Substitutions in a nanobody against Gracilibacillus glutaredoxin

The target is a glutaredoxin from Gracilibacillus: MKSDVTIYTTTMCPVCQMVRQFLTNINVDYNEVNVDFRPIEMMKLIGKTKRLTVPQTNIHGKWVFGFNPEGILQALEQVMEFEEGR

The starting binder is a nanobody (VHH): QVQLVESGGGLVQAEGSLRLSCLVSGDSSNAIMMGWYRQAPGKQREFVARIFRTGRIRYADSVRGRFTISKDNSKKTLYLQMGSLQPEDTAVYYCRLRSSSGYWGQGTQVTVSS

The two are predicted to dock like this:
Amino acid sequence: MKSDVTIYTTTMCPVCQMVRQFLTNINVDYNEVNVDFRPIEMMKLIGKTKRLTVPQTNIHGKWVFGFNPEGILQALEQVMEFEEGR
Amino acid sequence: QVQLVESGGGLVQAEGSLRLSCLVSGDSSNAIMMGWYRQAPGKQREFVARIFRTGRIRYADSVRGRFTISKDNSKKTLYLQMGSLQPEDTAVYYCRLRSSSGYWGQGTQVTVSS
């Protein structure tokens, strides 16, 4: 089952590719939503985040914007800590 | 396909020290979290310590100040330095590694005598 990681992208997006590569390098499965051909998804994204640019990455409800490896790792660590329990 | 092998357990007197090691084989470069858990007879497995890829460290309250977690990436080894050991620390200690998948070692017995 894929983790709750979704990246929102456009087709010609070098920064999106940096995020894809980072997630691949740390072996994190993700869903991708390319908003170039999905205007309803773009409108939903803007409604949620109030941001017009990509990439935007959702990790279990936490948003990380742009290329931010530390932010991605911190979000993943919080999710894993919750899943591990006490 | 990651395998975890703990070592360093044994019998030690109260107030003594032990260092546990966890050797990681296979591809662990993608680990987000590694840690130690323990299970005493008749109890549920409980968290002891964890270290995240970012370097963040967490300890259970019962071991804070007495135990230190560390890792050596070049040796692919996770450590738990246990000091001021008490009989209540007696348990099987398990290594845990988490990426997209979670892995457990087979455990190493730590017995603390009074």

The site has an acidic helical stretch, target E77, E81, E83 and E84, alongside the hydrophobic target residues I26, L73, L76 and M80 and a loop carrying target N27, V28 and D29. Numbering is sequential along each chain and follows no antibody scheme.

All structures and outcomes here are computational predictions, not measurements from an assay. Each trial is compared with the parent, meaning the best design up to that point.

1. The prediction flags I32V with R98T as probably far looser than the parent. In the parent, binder I32 in CDR1 and R98 in CDR3 both rest against target M80, and R98 forms salt bridges with target E83 and E84. The variant cannot be placed reliably on the target. Losing a positive charge beside these glutamates is a plausible cause, but the trial does not separate the substitutions, and neither is kept.

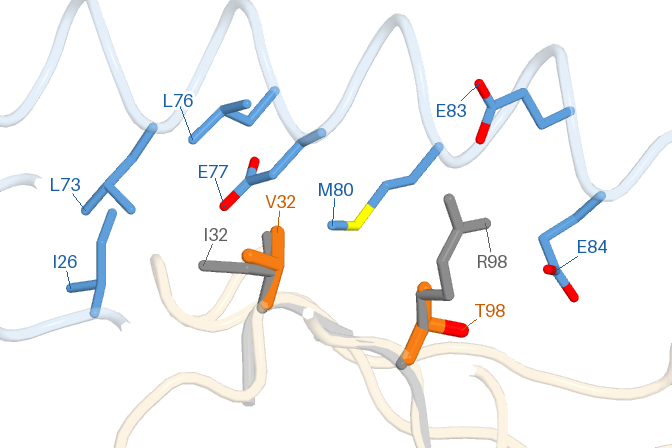
I32V and R98T are laid onto the parent's pose near target M80, E83 and E84, with old side chains gray, new ones orange and target residues blue. The close-ups each come from a single predicted structure, whose polar contacts are dashed; the discussion ignores those that don't recur across predictions.

2. The T54R and R58W mutant is expected to bind far less avidly than the parent. In CDR2, binder T54 sits against target L73 and E77 and hydrogen-bonds to E77 through backbone and side chain, while binder R58 pairs with target E81. No dependable binding geometry emerges for the mutant. Crowding at the threonine's position or loss of the salt bridge could be responsible, and both substitutions are dropped.

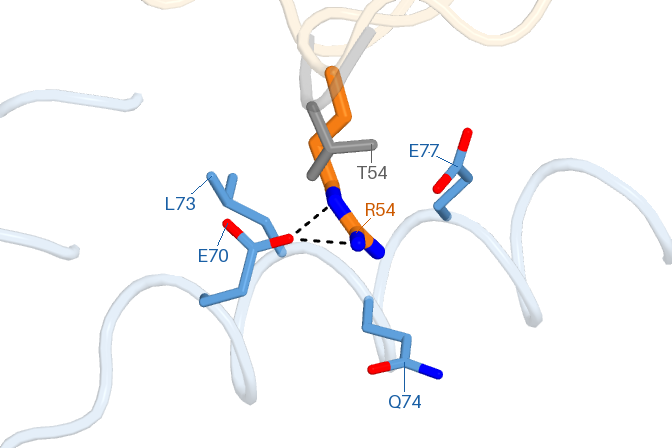
T54R is shown with target E70, L73, Q74 and E77.

3. The computed binding call for S28D is essentially no change. Neither serine nor aspartate at this CDR1 position keeps a stable contact with the target, so the added charge presumably has little to act on. The parent stays.

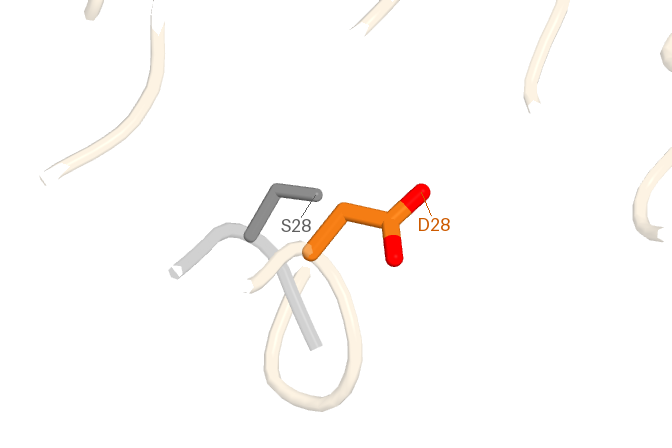
S28D is shown with no target residue close enough to draw.

4. T54N is flagged by the prediction as probably looser than the parent. The threonine's packing on target L73 and hydrogen bonding to target E77 give way to an uncertain pose. Asparagine can also donate hydrogen bonds, so polarity alone seems insufficient, and threonine's compact, branched shape may matter. Binder T54 is retained.

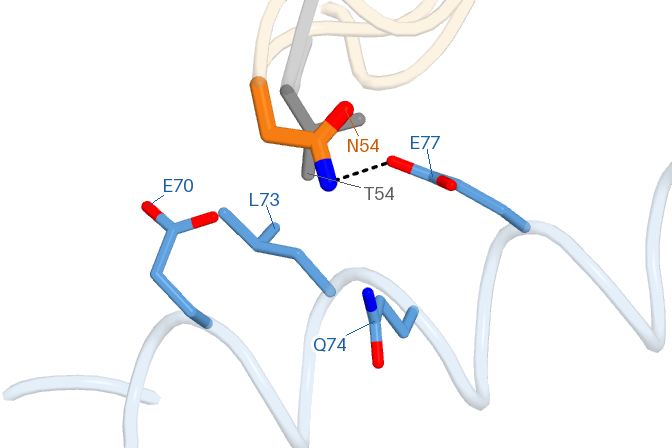
T54N is shown beside target L73, Q74 and E77.

5. The R56F and R98P mutant is predicted to bind far less avidly than the parent. Binder R56 in CDR2 had salt bridges to target E77 and E81, and binder R98 to target E83 and E84. Neither replacement is charged, proline also restricts the backbone, and the mutant finds no convincing pose. Either substitution could account for the loss, and neither goes forward.

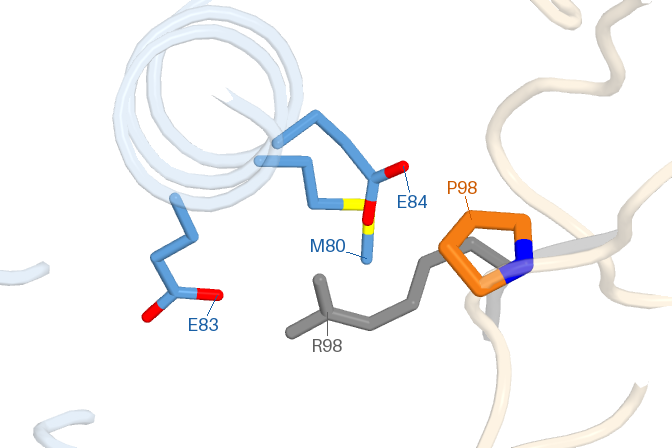
R98P is laid onto the parent's pose near target M80, E83 and E84.

6. The predicted binding call for F52Y is a gain. This CDR2 ring still lies against target E77 and E81, and its new hydroxyl hydrogen-bonds to E81, although binder R56 loses its salt bridge to that glutamate. A ring with a polar tip appears to suit this acidic surface. The F52Y design becomes the parent.

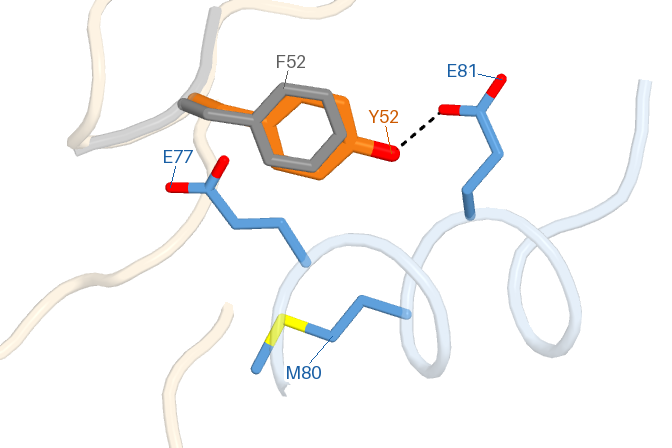
F52Y is shown with target E77, M80 and E81.

7. The prediction flags R53L as probably far tighter than the parent. Both residues at this CDR2 position touch target L73 and make a backbone hydrogen bond to target E77, but leucine is plausibly the better partner for a hydrophobic neighbor. The contact changes lie elsewhere: binder S28 now hydrogen-bonds to target N27, binder I32 reaches target V28, and binder S99 bonds to the backbone of target I26. Binder N30 stops packing against target N27, and binder R58 no longer sits near the like charge of target R86. This suggests that the nanobody settles differently on the site. R53L joins F52Y in the parent.

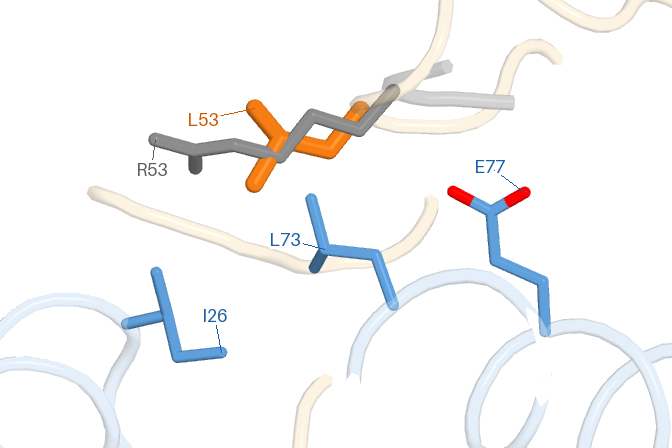
R53L is shown with target I26, L73 and E77.

8. The R58Y mutant is expected to bind about as well as the parent. Tyrosine stays against target E81 but trades the salt bridge there for a hydrogen bond to target E77. Binder R56 gains packing on target E77, while binder T54 loses its packing and backbone bond there and meets target Q74. The exchanges seem to cancel, and the parent is unchanged.

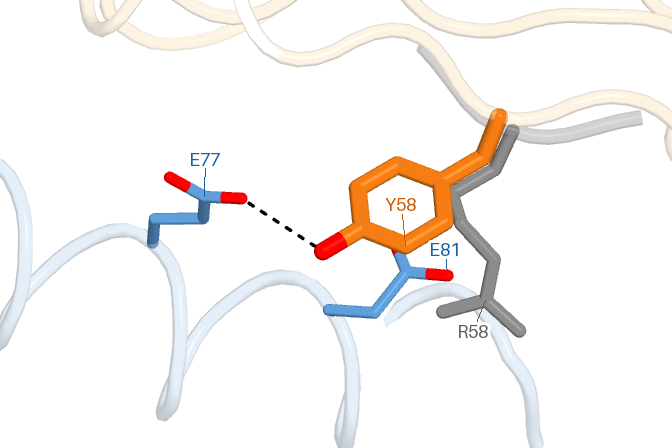
R58Y is shown beside target E77 and E81.

9. The computed binding call for S100Y is a large loss. Binder S100 in CDR3 lies against target V28 and D29, bonds backbone to backbone with target N27, and hydrogen-bonds to the backbone of target D29. Tyrosine loses those bonds and instead touches target K2, S3 and D29. The contacts gained in trial 7 disappear too, suggesting that the ring is too bulky for this close approach. Serine stays.

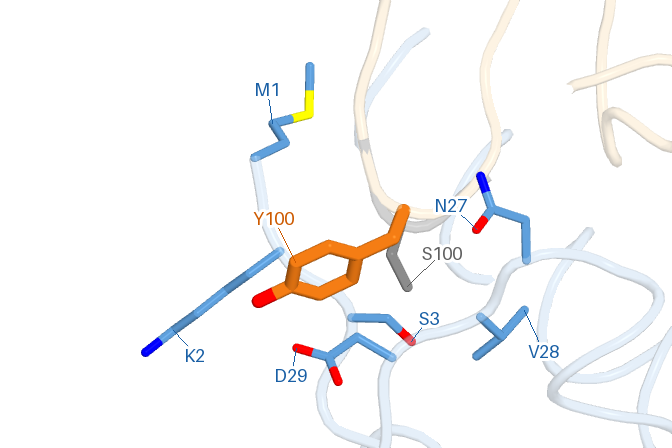
S100Y is shown with target K2, S3, N27, V28 and D29.

10. Y52F with R58K is flagged by the prediction as probably looser than the parent. Binder F52 keeps target E77 and E81 but loses the tyrosine's contact with target M80. Binder K58 only grazes target E81, without arginine's salt bridge, and binder S28 loses its bond to target N27. Trial 6 suggests that the reversion contributes, though lysine's shorter reach may also count. Neither is kept.

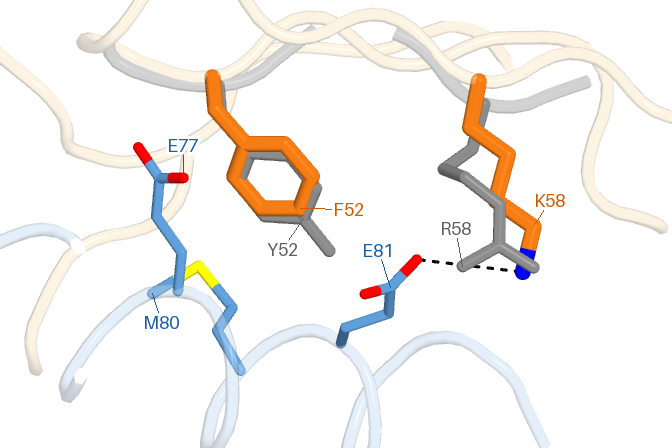
Y52F and R58K are shown with target E77, M80 and E81.

11. The S28D mutant, now made on a parent carrying F52Y and R53L, is predicted to bind much as that parent does. Serine's hydrogen bond to target N27 is replaced by one from aspartate's backbone, which may explain the tolerance. Binder Y52 loses packing on target E81 and binder R58 comes near target R86, with little net effect. The substitution is not adopted.

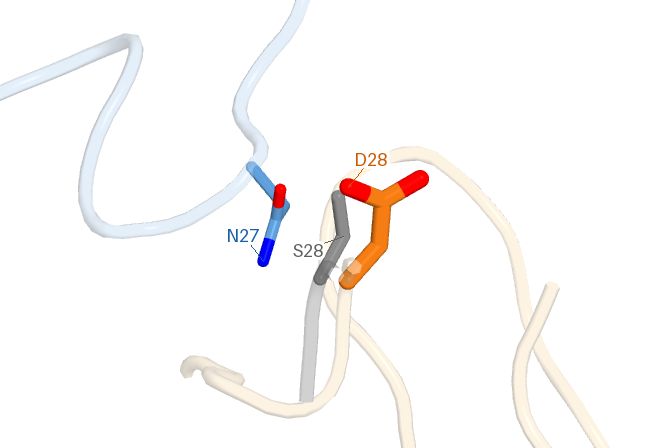
S28D is shown beside target N27.

12. The predicted binding call for R96S is a loss. Binder R96 in CDR3 lies against target E84 and forms a salt bridge with it, whereas the short serine makes no lasting contact. Binder R50 picks up a salt bridge to target E84, apparently without making up the difference, and binder T54 loses its backbone bond to target E77. The parent keeps R96.

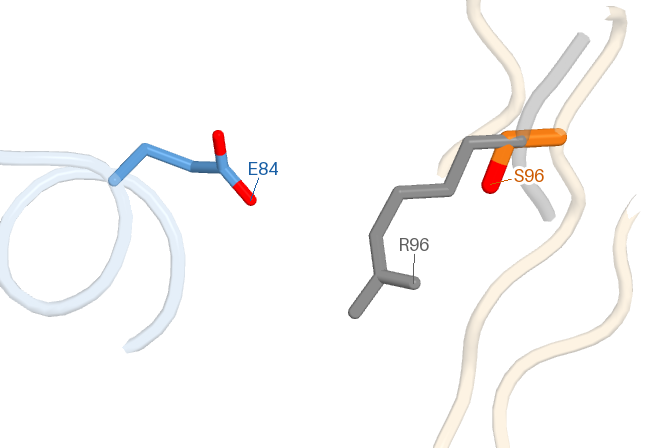
R96S is shown beside target E84.

13. The prediction flags S99T as probably far looser than the parent. Binder S99 in CDR3 bonds to the backbone of target I26 and rests on target N27, while threonine merely brushes target M80. Binder S28 and I32 also lose their contacts with target N27 and V28, respectively. Since the hydroxyl is still present, the likely trouble is an added methyl group where there is little room. S99 is retained.

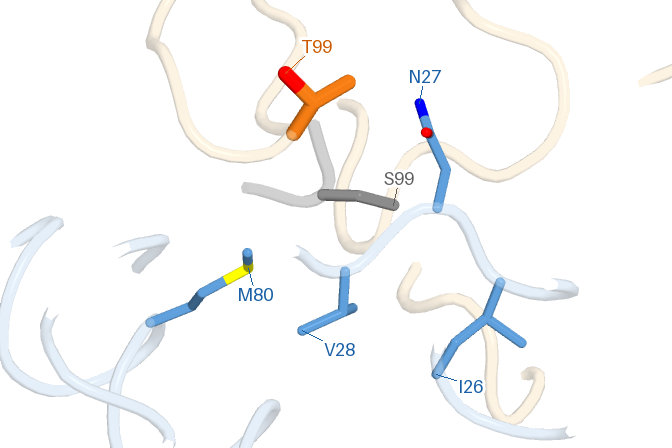
S99T is shown with target I26, N27, V28 and M80.

14. The I32S mutant is expected to bind far less avidly than the parent. Binder I32 nestles among target V28, L76 and M80, which serine only skims. The backbone bonds from binder T54 to target E77 and from binder S100 to target N27 also go. A small polar side chain probably leaves this hydrophobic patch poorly filled, and the parent stands.

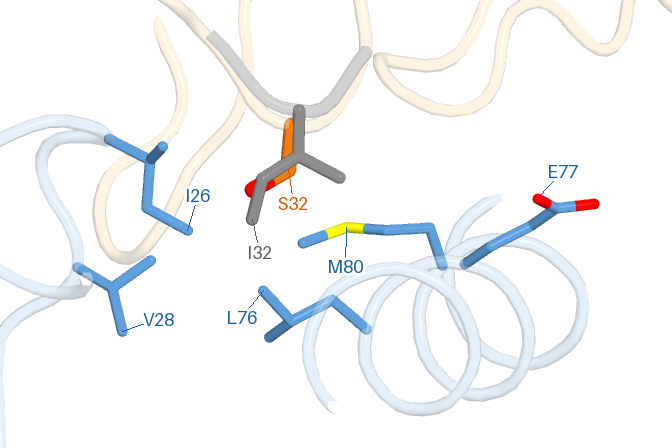
I32S is shown with target I26, V28, L76 and M80.

15. The computed binding call for S100R is a large loss. Arginine makes a salt bridge with target D29 and a hydrogen bond to target N27, but gives up serine's bonds to the target backbone. Binder S28 and I32 again lose hold of the target loop. As with tyrosine, bulk seems to spoil the fit, even when the charge is complementary. The substitution is discarded.

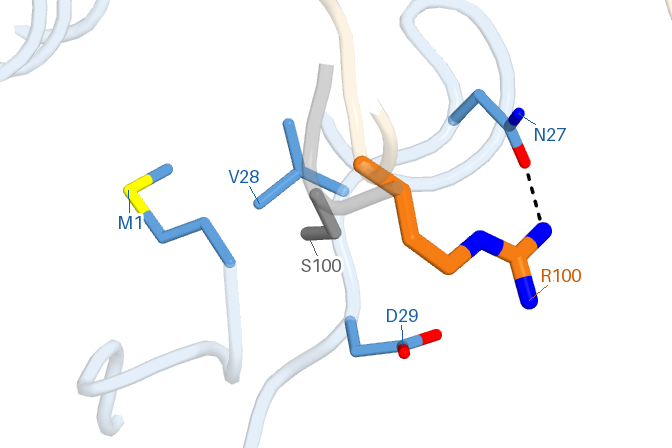
S100R is shown with target M1, N27, V28 and D29.

16. R56E is flagged by the prediction as probably far looser than the parent. Binder R56 makes only glancing contact with target E77 and E81 in this parent, yet the glutamate variant has no reliable pose. Repulsion from the acidic helix is a reasonable inference, because charges interact without close packing. R56 stays.

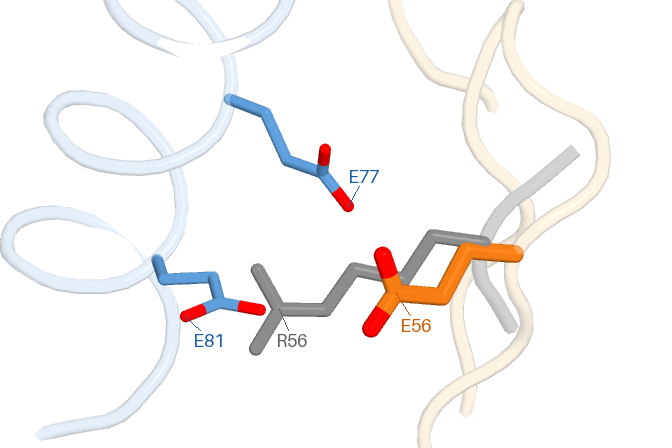
R56E is shown beside target E77 and E81.

17. The R58L and R98Y mutant is predicted to bind far less avidly than the parent. It removes the charges that pair binder R58 with target E81 and binder R98 with target E83 and E84, and its placement is uncertain. Trial 8 shows that position 58 can do without a charge, which casts suspicion on R98Y, but leucine is untested on its own. Both are dropped.

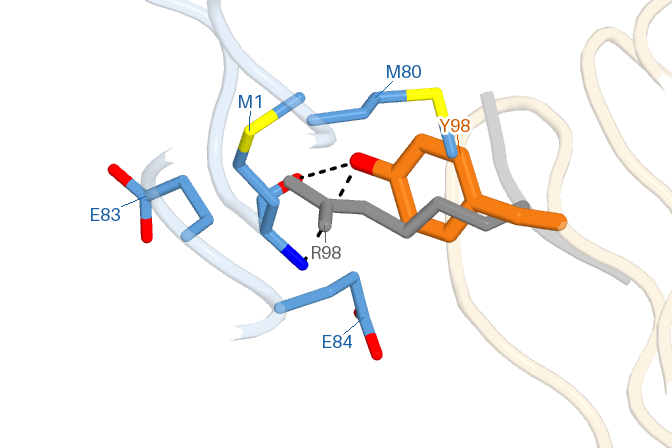
R98Y is shown with target M1, M80, E83 and E84.

18. The predicted binding call for I32V with R58Y is a gain. Binder V32 keeps target L76 and M80 and touches target I26 in place of V28. Binder Y58 gives up arginine's salt bridge, lies against target E77 and E81, and hydrogen-bonds to E77, while the contacts of binder T54 and R56 shift as in trial 8. R58Y alone was neutral on this parent, so valine appears to tip the balance, though whether it needs the tyrosine is unknown. Both are carried forward.

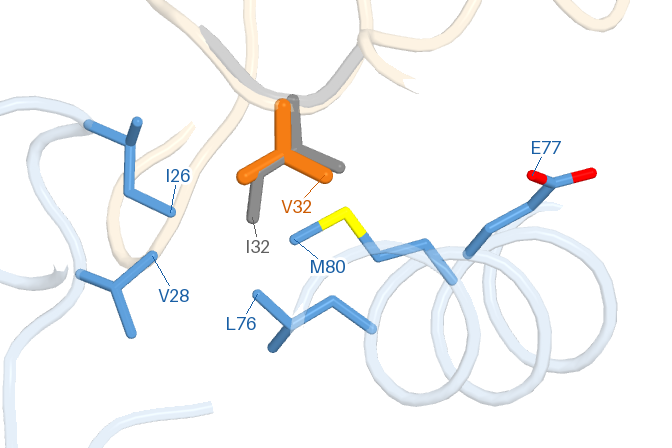
I32V is shown with target I26, V28, L76 and M80.

The best design overall carries I32V, F52Y, R53L and R58Y. Its interface is modelled with confidence, and it is predicted to bind far better than the starting nanobody.

Its sequence is: QVQLVESGGGLVQAEGSLRLSCLVSGDSSNAVMMGWYRQAPGKQREFVARIYLTGRIYYADSVRGRFTISKDNSKKTLYLQMGSLQPEDTAVYYCRLRSSSGYWGQGTQVTVSS

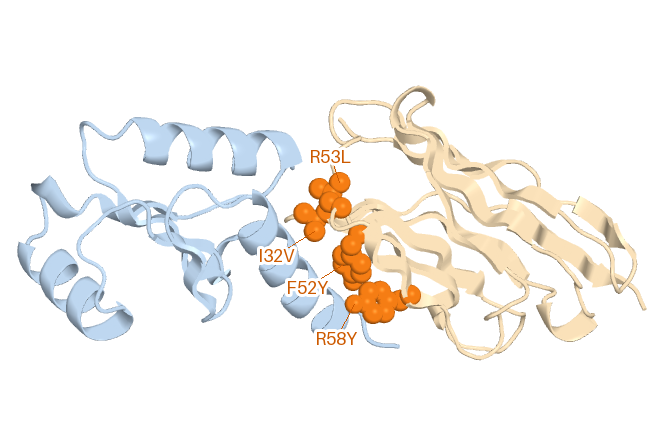
The whole final complex is shown with the target pale blue, the binder pale orange and the side chains that differ from the start as orange spheres.

Along the target's acidic helix, the predictions favor positive charges and hydrogen-bond donors. Binder R96 and R98 serve the end bearing target E83 and E84, although R98 was only ever changed alongside another residue. Around target E77 and E81, they favor binder Y52, T54 and R56, with arginine or tyrosine at 58, and tyrosine paired with V32 faring best.

Against the hydrophobic part of the site, they favor aliphatic side chains: binder L53 on target I26 and L73, and valine or isoleucine at binder position 32 on target L76 and M80. Along target I26 to D29, they favor serines at binder positions 99 and 100, small enough to hydrogen-bond to the target backbone. Binder position 28 accepts serine or aspartate.

On the binder, the predictions argue against extra bulk at 99 or 100, a small polar residue at 32, asparagine at 54, a negative charge at 56, and removal of the CDR3 arginines.